The target is a conserved protein of the DIM6/NTAB family from Actinomycetota.

Target sequence: MTLDNTATLGTRFGRPDPQDMRAVLGHFCTGIAVVTGQDGQRPVGFTCQSITSVSLDPPYVSFCPSRGSSTWPLIRAAGRMCINILADDQQSVCAQFARGSEDKFAGIAWSSATNGAPRLHGTLATIEADLEYEHGAGDHTIVVAHVTALQAHPGRPLLFYRGGYGTLGDRRAE

Starting minibinder sequence: MKMTEDDRRLIEEIIAFLERKVEDGENRLDLSAFYVAFGGDNVDKDFFFDLVEKLLKETGNIEEIAEAFQDFLDEQ

Structure prediction before any mutation:
């Protein structure tokens, strides 16, 4: 551990570097989702943690794919997607979509949602959406999608915090 | 393989990520969590992700992986 790296994260002058960004922003605990779509008749998807509610009326959500994403361009071309919010027992599903492979859907239970995008089974929630806007933002884009259908299920979320998985602790007594 | 400036930056980010996990008391790398953190759905990063997987198979130790990446960087 060096003084330069540890001592200066919260107090640095000048431009933060990418590892500082990742380290500090990782304290903002998130859920994990898989964004799915169709490339023709072939289901595609990628793991995403940047899901945010944007607007209630119209109903917008956002997420931020990397410009280097191999999968996002395929889903963008279709213009329709499902956002599959993962339950705490779906770390293996997260892992399967977290890196490129020839068949990310092998062993994954899914069906077509109303909008035709794959809907993964066993999830905490699903959001069907149409592409609305996409704005450049450095090495990522900001995708805004218009929500067309929502579904939630009983369960607890798979969480991501400081580069690792977590699970929801006990809720406060009701 | 020629190392670009973007490649050098990625290596430095990987080293920093691993070192911070060691500071947090972790000794093992969860590969899928690593891909979530770094955006694993990205062909431009495949070479270095393959190298992480190889090193994890050989050592299983976060500090040794960080050292190997530092050695790789120093050789360039």
């Amino acid at each position: 551990m060096t003084l330069d790296n540890t001592a200066t994260l919260g107090t640095r002058f000048g431009r933060p570097d990418p590892q500082d960004m990742r380290a500090v922003l990782g304290h903002f605990c998130t859920g994990i989702a898989v964004v799915t779509g169709q490339d023709g008749q072939r289901p595609v998807g990628f793991t995403c943690q940047s899901i945010t509610s944007v607007s209630l009326d119209p109903p917008y959500v956002s997420f931020c794919p990397s410009r280097g994403s191999s999968t996002w361009p395929l889903i963008r071309a279709a213009g329709r997607m499902c956002i599959n919010i993962l339950a705490d027992d779906q770390q293996s599903v997260c892992a399967q979509f977290a890196r490129g492979s020839e068949d990310k859907f092998a062993g994954i239970a899914w069906s077509s949602a109303t909008n035709g995008a794959p809907r993964l089974h066993g999830t905490l929630a699903t959001i069907e959406a149409d592409l609305e806007y996409e704005h450049g933002a450095g090495d990522h884009t900001i995708v805004v999608a218009h929500v067309t259908a929502l579904q939630a299920h009983p369960g607890r979320p798979l969480l991501f915090y400081r580069g690792g998985y977590g699970t929801l602790g006990d809720r406060r007594a009701e | 393989m020629k190392m670009t400036e973007d490649d050098r930056r990625l290596i430095e980010e990987i080293i920093a990520f691993l070192e911070r996990k060691v500071e947090d008391g972790e000794n093992r790398l969860d590969l899928s969590a690593f891909y979530v953190a770094f955006g694993g759905d990205n062909v431009d990063k495949d070479f270095f992700f393959d190298l992480v997987e190889k090193l994890l198979k050989e050592t299983g130790n976060i500090e040794e992986i960080a050292e190997a990446f530092q050695d790789f960087l120093d050789e360039q």

All structures and binding effects described here are inferred by computation, not observed in experiments.

Judge the binder mutant Glu23→Leu + Asp30→Tyr against the starting design, the initial baseline: does binding drop? Glu23, in helix 1, has no lasting contact, while the loop residue Asp30 hydrogen-bonds to target Gln91 and rests against target Tyr165.

Result: Yes, predicted binding drops sharply. The mutant has no reliable placement on the target. A tyrosine may be too bulky beside target Tyr165, though either substitution could be responsible.

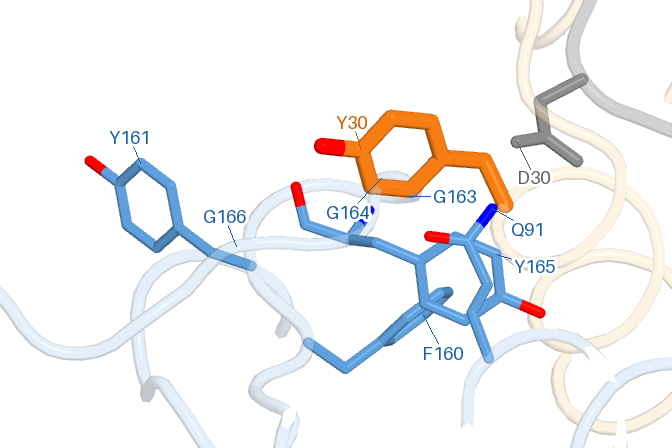
Asp30→Tyr overlaid on the baseline pose, with the old side chain gray, the new one orange, and target residues including Gln91 and Tyr165 blue. Each close-up shows one of several predicted models, with close polar atoms joined by dashes; the text follows the consensus of the predictions, so the two can differ.

Is Ser32→Asn + Glu53→Asp expected to enhance or reduce affinity? Ser32, in helix 2, nestles against target Ala95 and Tyr165 and hydrogen-bonds to the latter. Glu53, in helix 3, forms a salt bridge with target Arg99.

Result: Expected to reduce it greatly. No convincing complex emerges. Asparagine may crowd the serine's niche, or the shorter aspartate may fall short of the arginine.

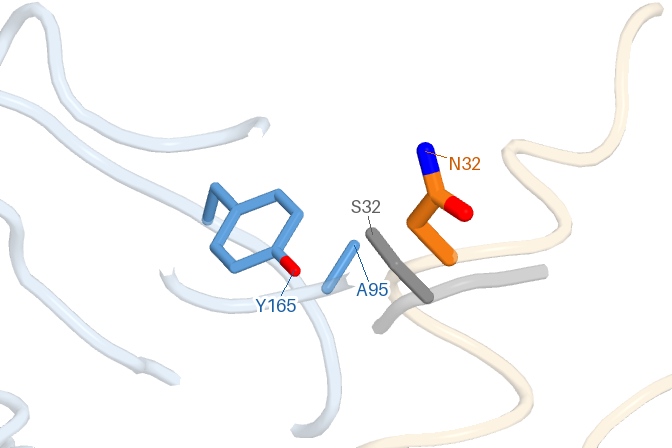
Ser32→Asn beside target Ala95 and Tyr165.

Would Glu12→Lys + Asn42→Asp hurt the binder's grip? Glu12, in helix 1, has no regular partner on the target. Asn42, in the loop before helix 3, lies against target Gly68.

Result: No, it is predicted to improve it, and this mutant becomes the baseline. Asp42 stays against target Gly68 and hydrogen-bonds to target Ser66, while binder Val43 gains a backbone hydrogen bond with that glycine. Binder Arg20 loses its salt bridge to target Asp20. A carboxylate is a good acceptor for a serine hydroxyl, which may explain the gain, although Lys12 could contribute without touching the target.

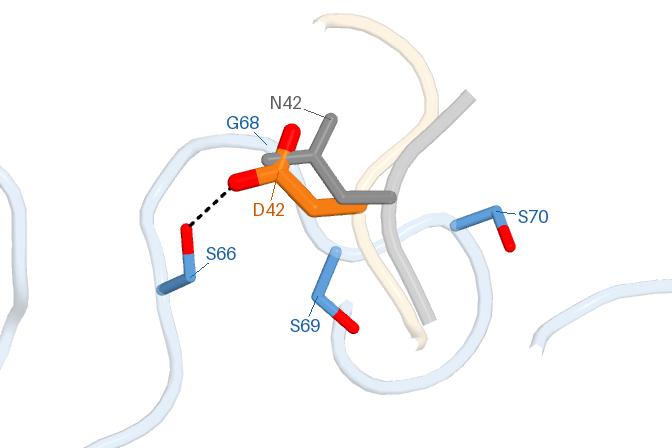
Asn42→Asp with target Ser66, Gly68, Ser69 and Ser70.

Judge Asp41→Ser + Phe49→Trp: does binding drop? The loop residue Asp41 touches target Phe46, hydrogen-bonds to target Ser69, Ser70 and Thr71, and pairs with target Lys104. Phe49, in helix 3, leans on target Arg99.

Result: Yes, computed binding drops steeply, and the bound arrangement becomes uncertain. Serine lacks the charge and reach that probably sustain this polar network, but the larger tryptophan may also interfere.

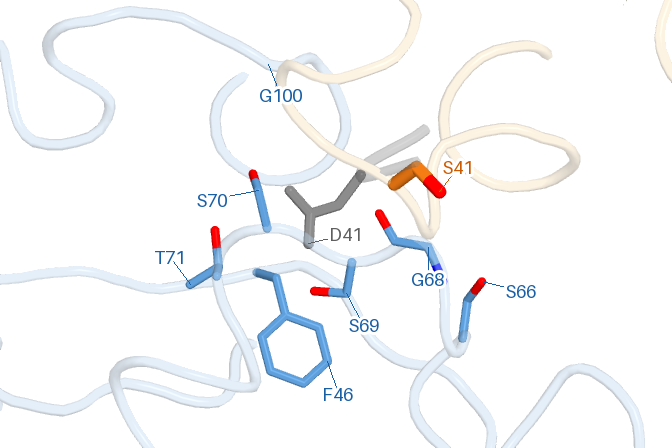
Asp41→Ser near target Phe46, Ser69, Ser70 and Thr71.

Is Ala16→Ser + Ser32→Leu expected to enhance or reduce affinity? Ala16, in helix 1, touches target Gln19. Ser32 sits against target Ala95 and hydrogen-bonds to target Tyr165.

Result: Expected to reduce it greatly, with no dependable binding pose. Leucine adds bulk and removes the hydroxyl. As with the asparagine mutant, this suggests limited room at binder position 32, though neither substitution is tested alone.

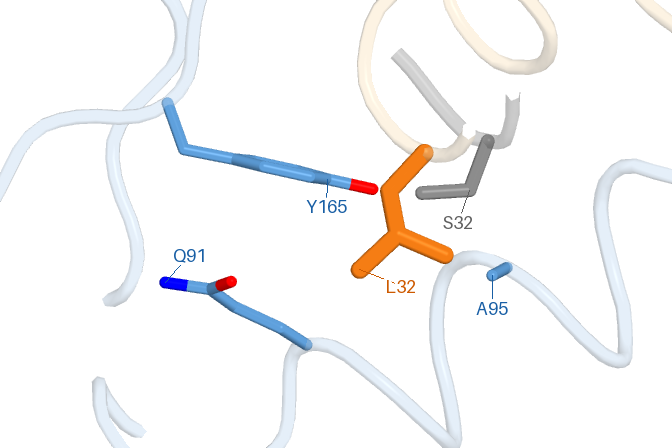
Ser32→Leu with target Gln91, Ala95 and Tyr165.

Would Asp41→Glu + Asp46→Gly hurt the binder's grip? Asp41 bonds to target Ser69, Ser70, Thr71 and Lys104, and Asp46, in helix 3, forms a salt bridge with target Arg99.

Result: Yes, it is predicted to weaken binding severely. Glu41 keeps much of the network but lets go of target Ser69. Gly46 contacts nothing, and binder Tyr35 loses its hold on target Ala98 and Arg99. The longer acid may displace the loop, while glycine removes a charge pair and may loosen helix 3.

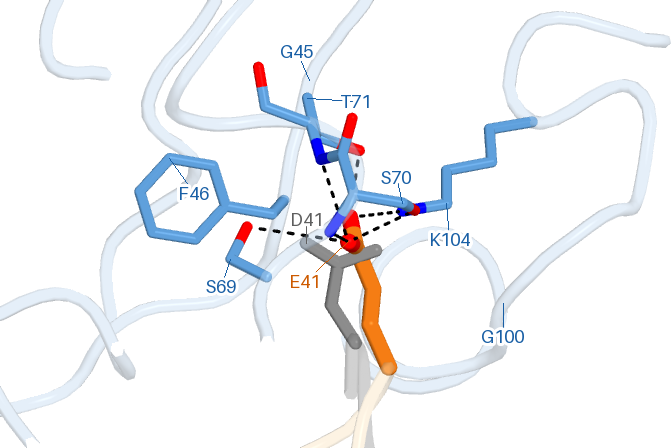
Asp41→Glu among target Phe46, Ser69, Ser70, Thr71 and Lys104.

Judge Asp41→Asn + Asp44→Glu: does binding drop? Asp41 holds target Lys104 and the stretch from Ser69 to Thr71, whereas Asp44, in helix 3, only grazes target Gly68.

Result: Yes, predicted binding falls a long way. The binder shifts, leaving Asn41 in faint contact with target Thr47, Ser66 and Ala98, and Glu44 just reaching target Gly100. Asparagine is about the size of aspartate, so the lost charge is a plausible cause.

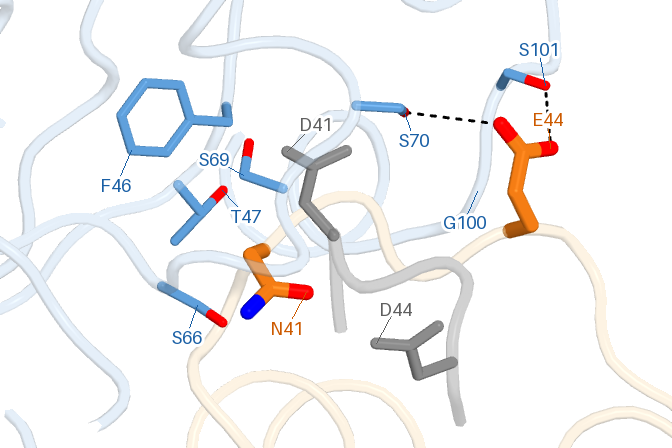
Asp41→Asn + Asp44→Glu near target Thr47, Ser66, Ser70 and Gly100.

Is Asp41→Asn + Phe49→Met expected to enhance or reduce affinity? Asp41 has the same polar partners, and the ring of Phe49 lies against target Arg99.

Result: Expected to reduce it greatly. The binder moves again, with Asn41 only brushing target Ser66 and Ser69, and Met49 hardly meeting target Arg99. A similar loss with a different companion substitution strengthens the inference that binder position 41 needs its carboxylate.

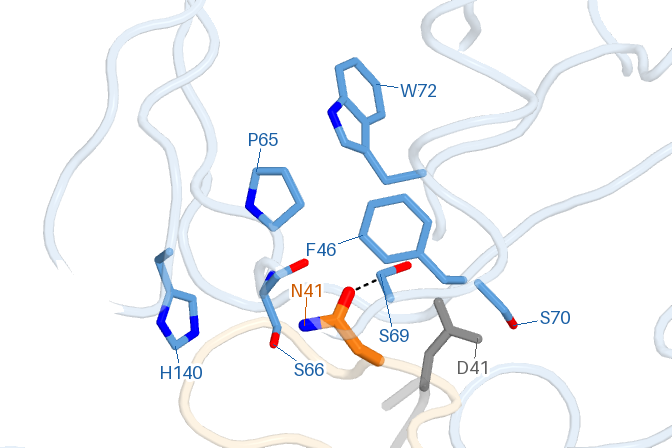
Asp41→Asn near target Phe46, Ser66, Ser69 and Ser70.

Would Arg9→Gln + Phe17→Tyr hurt the binder's grip? Both sit in helix 1, where Arg9 skims target Pro18 and Phe17 rests on target Gly163.

Result: No, the modelled grip improves, and this mutant becomes the baseline. Gln9 settles against target Pro18 and hydrogen-bonds to target Gln19. Tyr17 keeps the contact with target Gly163 and adds a hydrogen bond to its backbone. Elsewhere, the backbone of binder Gly40 bonds to target Arg99. Both substitutions add polar contacts without sacrificing packing, so either or both may help.

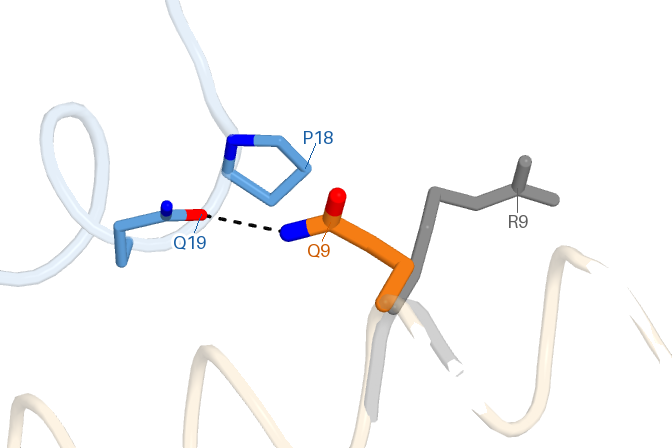
Arg9→Gln beside target Pro18 and Gln19.

Judge Ala16→Gly + Asp71→Glu: does binding drop? Ala16 touches target Gln19, and Asp71, in helix 4, has no stable contact.

Result: No, predicted binding holds about steady, and the baseline stays. Gly16 hydrogen-bonds to target Gln19 through its backbone, perhaps offsetting the loss of the hydrogen bonds made by binder Gln9 and Gly40. Glu71 remains uninvolved.

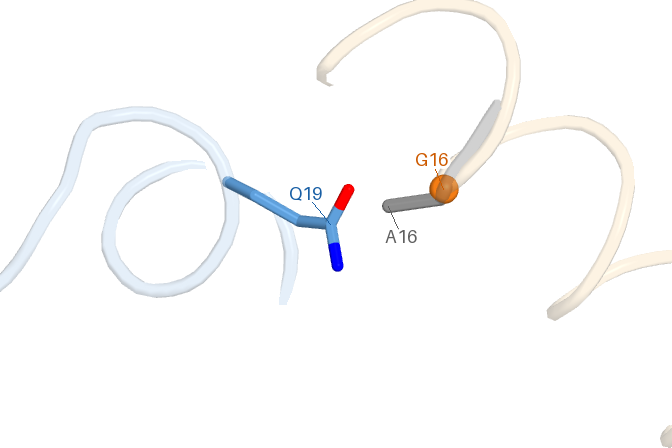
Ala16→Gly beside target Gln19.

Is Asp24→Glu + Val43→Lys expected to enhance or reduce affinity? Asp24, in helix 1, pairs with target Arg162. Val43, at the start of helix 3, touches target Ser70 and shares a backbone hydrogen bond with target Gly68.

Result: Expected to do neither, so the baseline is unchanged. Glu24 preserves the salt bridge, and Lys43 preserves the backbone bond, which probably depends little on the side chain.

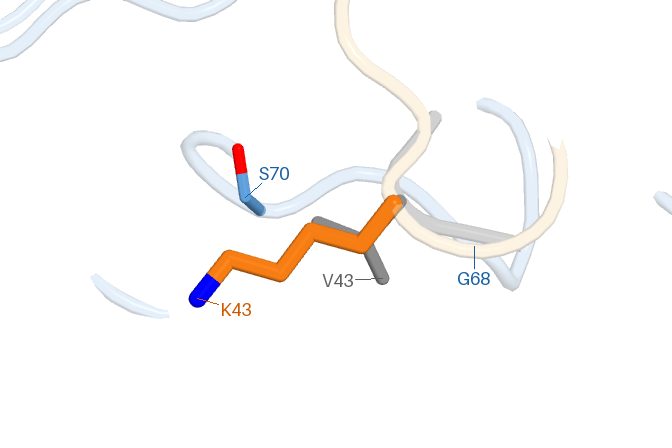
Val43→Lys with target Gly68 and Ser70.

Would Met3→Leu + Asp24→Glu hurt the binder's grip? Met3, in the N-terminal loop, makes no persistent contact, while Asp24 pairs with target Arg162.

Result: No, binding is predicted to stay much the same, and neither substitution is kept. Leu3 stays off the target and Glu24 makes the same salt bridge, suggesting that either acid can reach this flexible arginine.

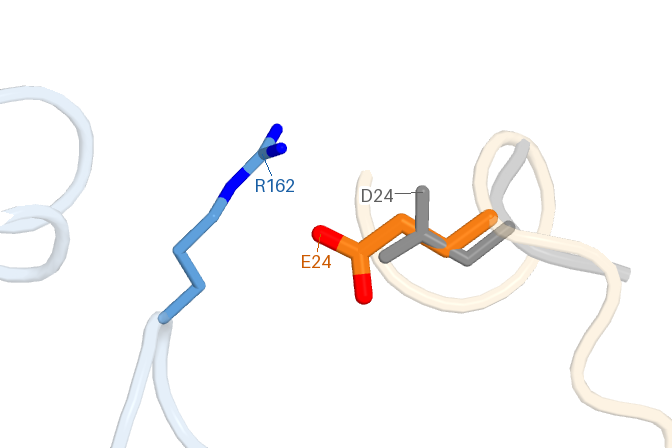
Asp24→Glu beside target Arg162.

Judge Asp24→Glu + Lys45→Tyr: does binding drop? Asp24 pairs with target Arg162, and Lys45, in helix 3, lies near another positive charge, target Arg22.

Result: Yes, computed binding drops sharply. Glu24 keeps its bridge and Tyr45 finds no steady partner, while binder Lys21, Asp30 and Ser32 lose interactions with target Gly163, Tyr165 and Ala95, respectively. Since Glu24 is tolerated in earlier mutants, suspicion falls on Tyr45. The local contacts do not explain why, as removing a repulsion ought to help.

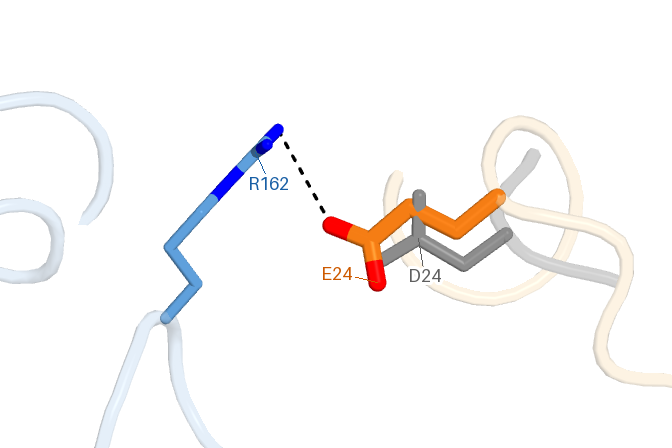
Asp24→Glu with target Arg162.

Is Tyr17→Asn + Asp42→Tyr expected to enhance or reduce affinity? Tyr17 rests on target Gly163 and bonds to its backbone. Asp42 bonds to target Ser66 and touches target Gly68.

Result: Expected to reduce it greatly. The binder can no longer be placed with confidence. Asparagine probably cannot fill the ring's space, and tyrosine may be too large beside the target's serine-rich loop.

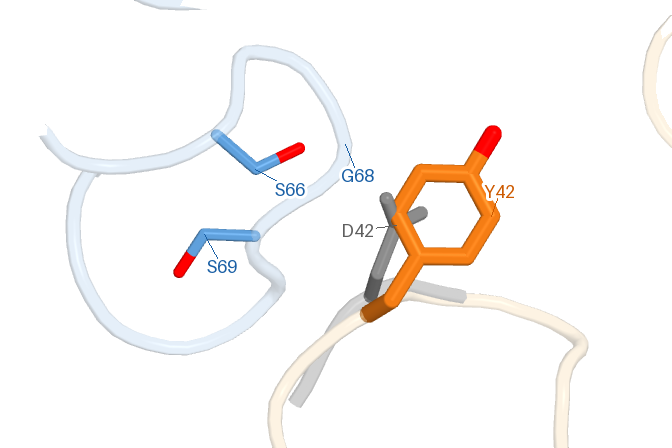
Asp42→Tyr near target Ser66, Gly68 and Ser69.

Would Asp24→Glu + Tyr35→Gly hurt the binder's grip? Asp24 pairs with target Arg162. Tyr35, in helix 2, lies across target Ala98 and Arg99 and hydrogen-bonds to the latter.

Result: Yes, predicted binding is far weaker. Neither new residue holds a contact, and binder Gln9 and Glu13 lose interactions with target Gln19. Glycine removes the ring and may destabilize helix 2, so the missing Glu24 bridge could be a consequence of wider rearrangement.

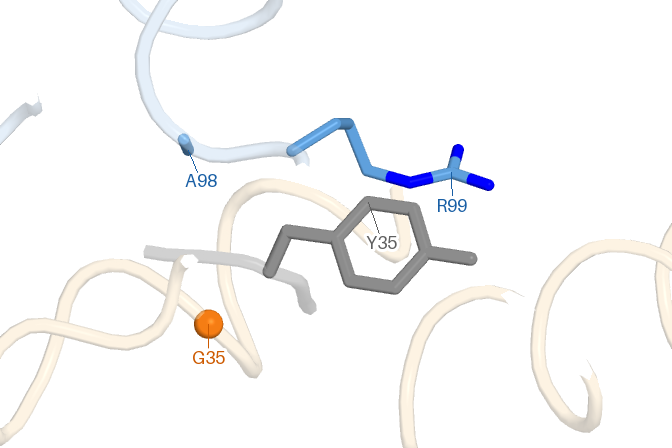
Tyr35→Gly beside target Ala98 and Arg99.

Judge Ala16→Phe + Asp30→Asn: does binding drop? Ala16 sits against target Gln19, and Asp30 against target Tyr165.

Result: Yes, modelled binding drops steeply. Phe16 still meets target Gln19, but Asn30 only grazes target Gln91 and Tyr165, and binder Arg20 comes close to target Arg162. Added bulk, a looser loop contact and repulsion between the arginines could all contribute.

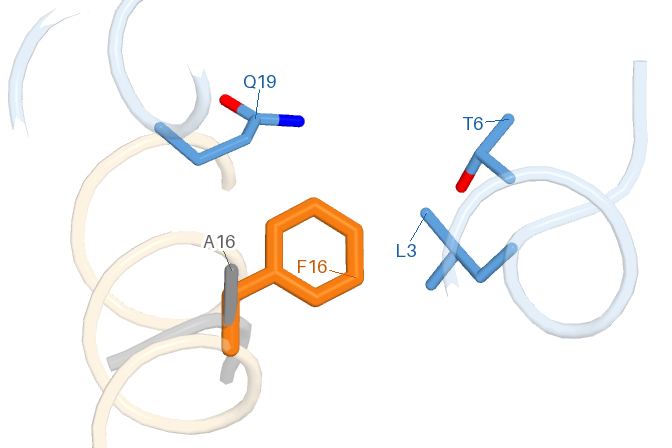
Ala16→Phe with target Leu3, Thr6 and Gln19.

Is Val43→Lys + Glu58→Ala expected to enhance or reduce affinity? Val43 touches target Ser70 and bonds through its backbone to target Gly68. Glu58, further along helix 3, has no regular partner.

Result: Expected to do neither, and the baseline stands. Lys43 again keeps the backbone bond and Ala58 stays clear of the target, so both side chains appear replaceable.

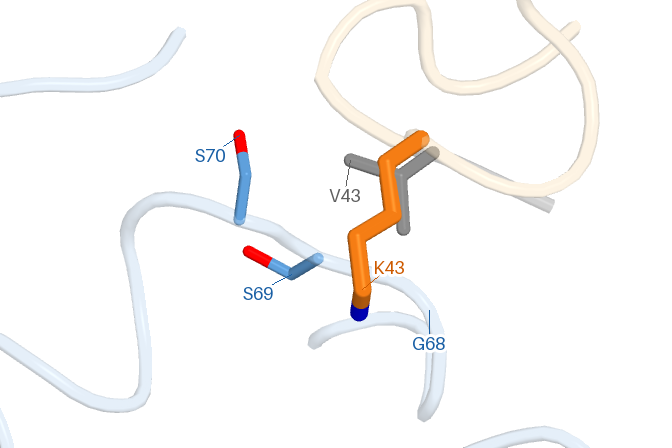
Val43→Lys near target Gly68, Ser69 and Ser70.

Would Glu13→Asn + Phe38→Glu hurt the binder's grip? Glu13, in helix 1, lies along target Pro18, Gln19 and Arg22 and forms a salt bridge with that arginine. Phe38, in helix 2, presses against the same arginine.

Result: Yes, it is predicted to weaken binding greatly. Glu38 takes over the salt bridge, but Asn13 scarcely reaches the target, and binder Asp41 loses hydrogen bonding to target Ser70. Relocating the charge pair apparently cannot make up for the lost packing.

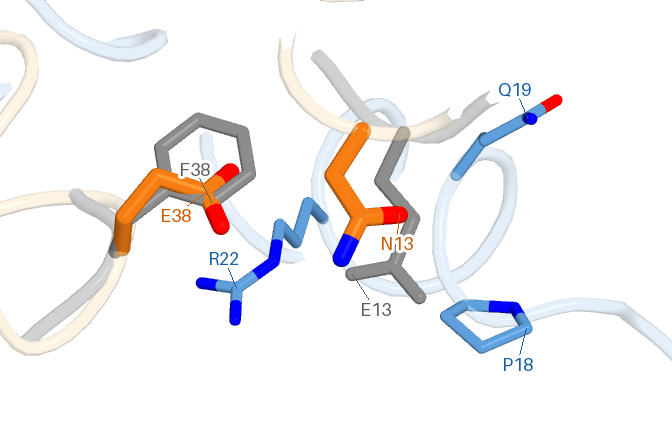
Glu13→Asn + Phe38→Glu with target Pro18, Gln19 and Arg22.

The best design carries Arg9→Gln + Glu12→Lys + Phe17→Tyr + Asn42→Asp and is predicted to bind far better than the start.

Final sequence: MKMTEDDRQLIKEIIAYLERKVEDGENRLDLSAFYVAFGGDDVDKDFFFDLVEKLLKETGNIEEIAEAFQDFLDEQ

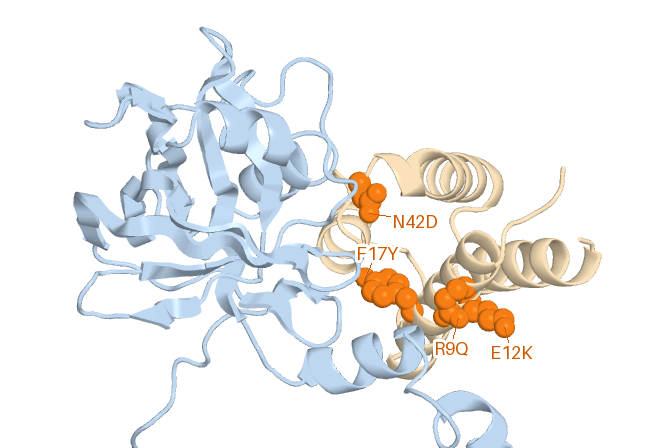
The final complex, with the target pale blue, the binder pale orange and the side chains that differ from the start as orange spheres.

Against this target, the predictions favor a binder loop with short acidic side chains. Asp41 engages target Ser69, Ser70, Thr71 and Lys104, and every mutant replacing it fares far worse, even with glutamate or asparagine. Beside it, Asp42 reaches target Ser66. The favored design also surrounds target arginines with both rings and acids: binder Tyr35, Phe49, Asp46, Asp50 and Glu53 around target Arg99, and binder Glu13 and Phe38 around target Arg22.

Along helix 1, the predictions favor side chains that both pack and hydrogen-bond, namely Gln9 at target Pro18 and Gln19 and Tyr17 at target Gly163, with either acid at position 24 for target Arg162. Next to target Tyr165, they favor the compact, polar Asp30 and Ser32.

Binder positions 3, 43, 58 and 71 appear tolerant of the substitutions tried. Because substitutions come in pairs, individual blame remains an inference, but the predictions argue against adding bulk at binder positions 16, 30, 32 and 42, removing interface rings, putting glycine at 35 or 46, or replacing Lys45 with tyrosine.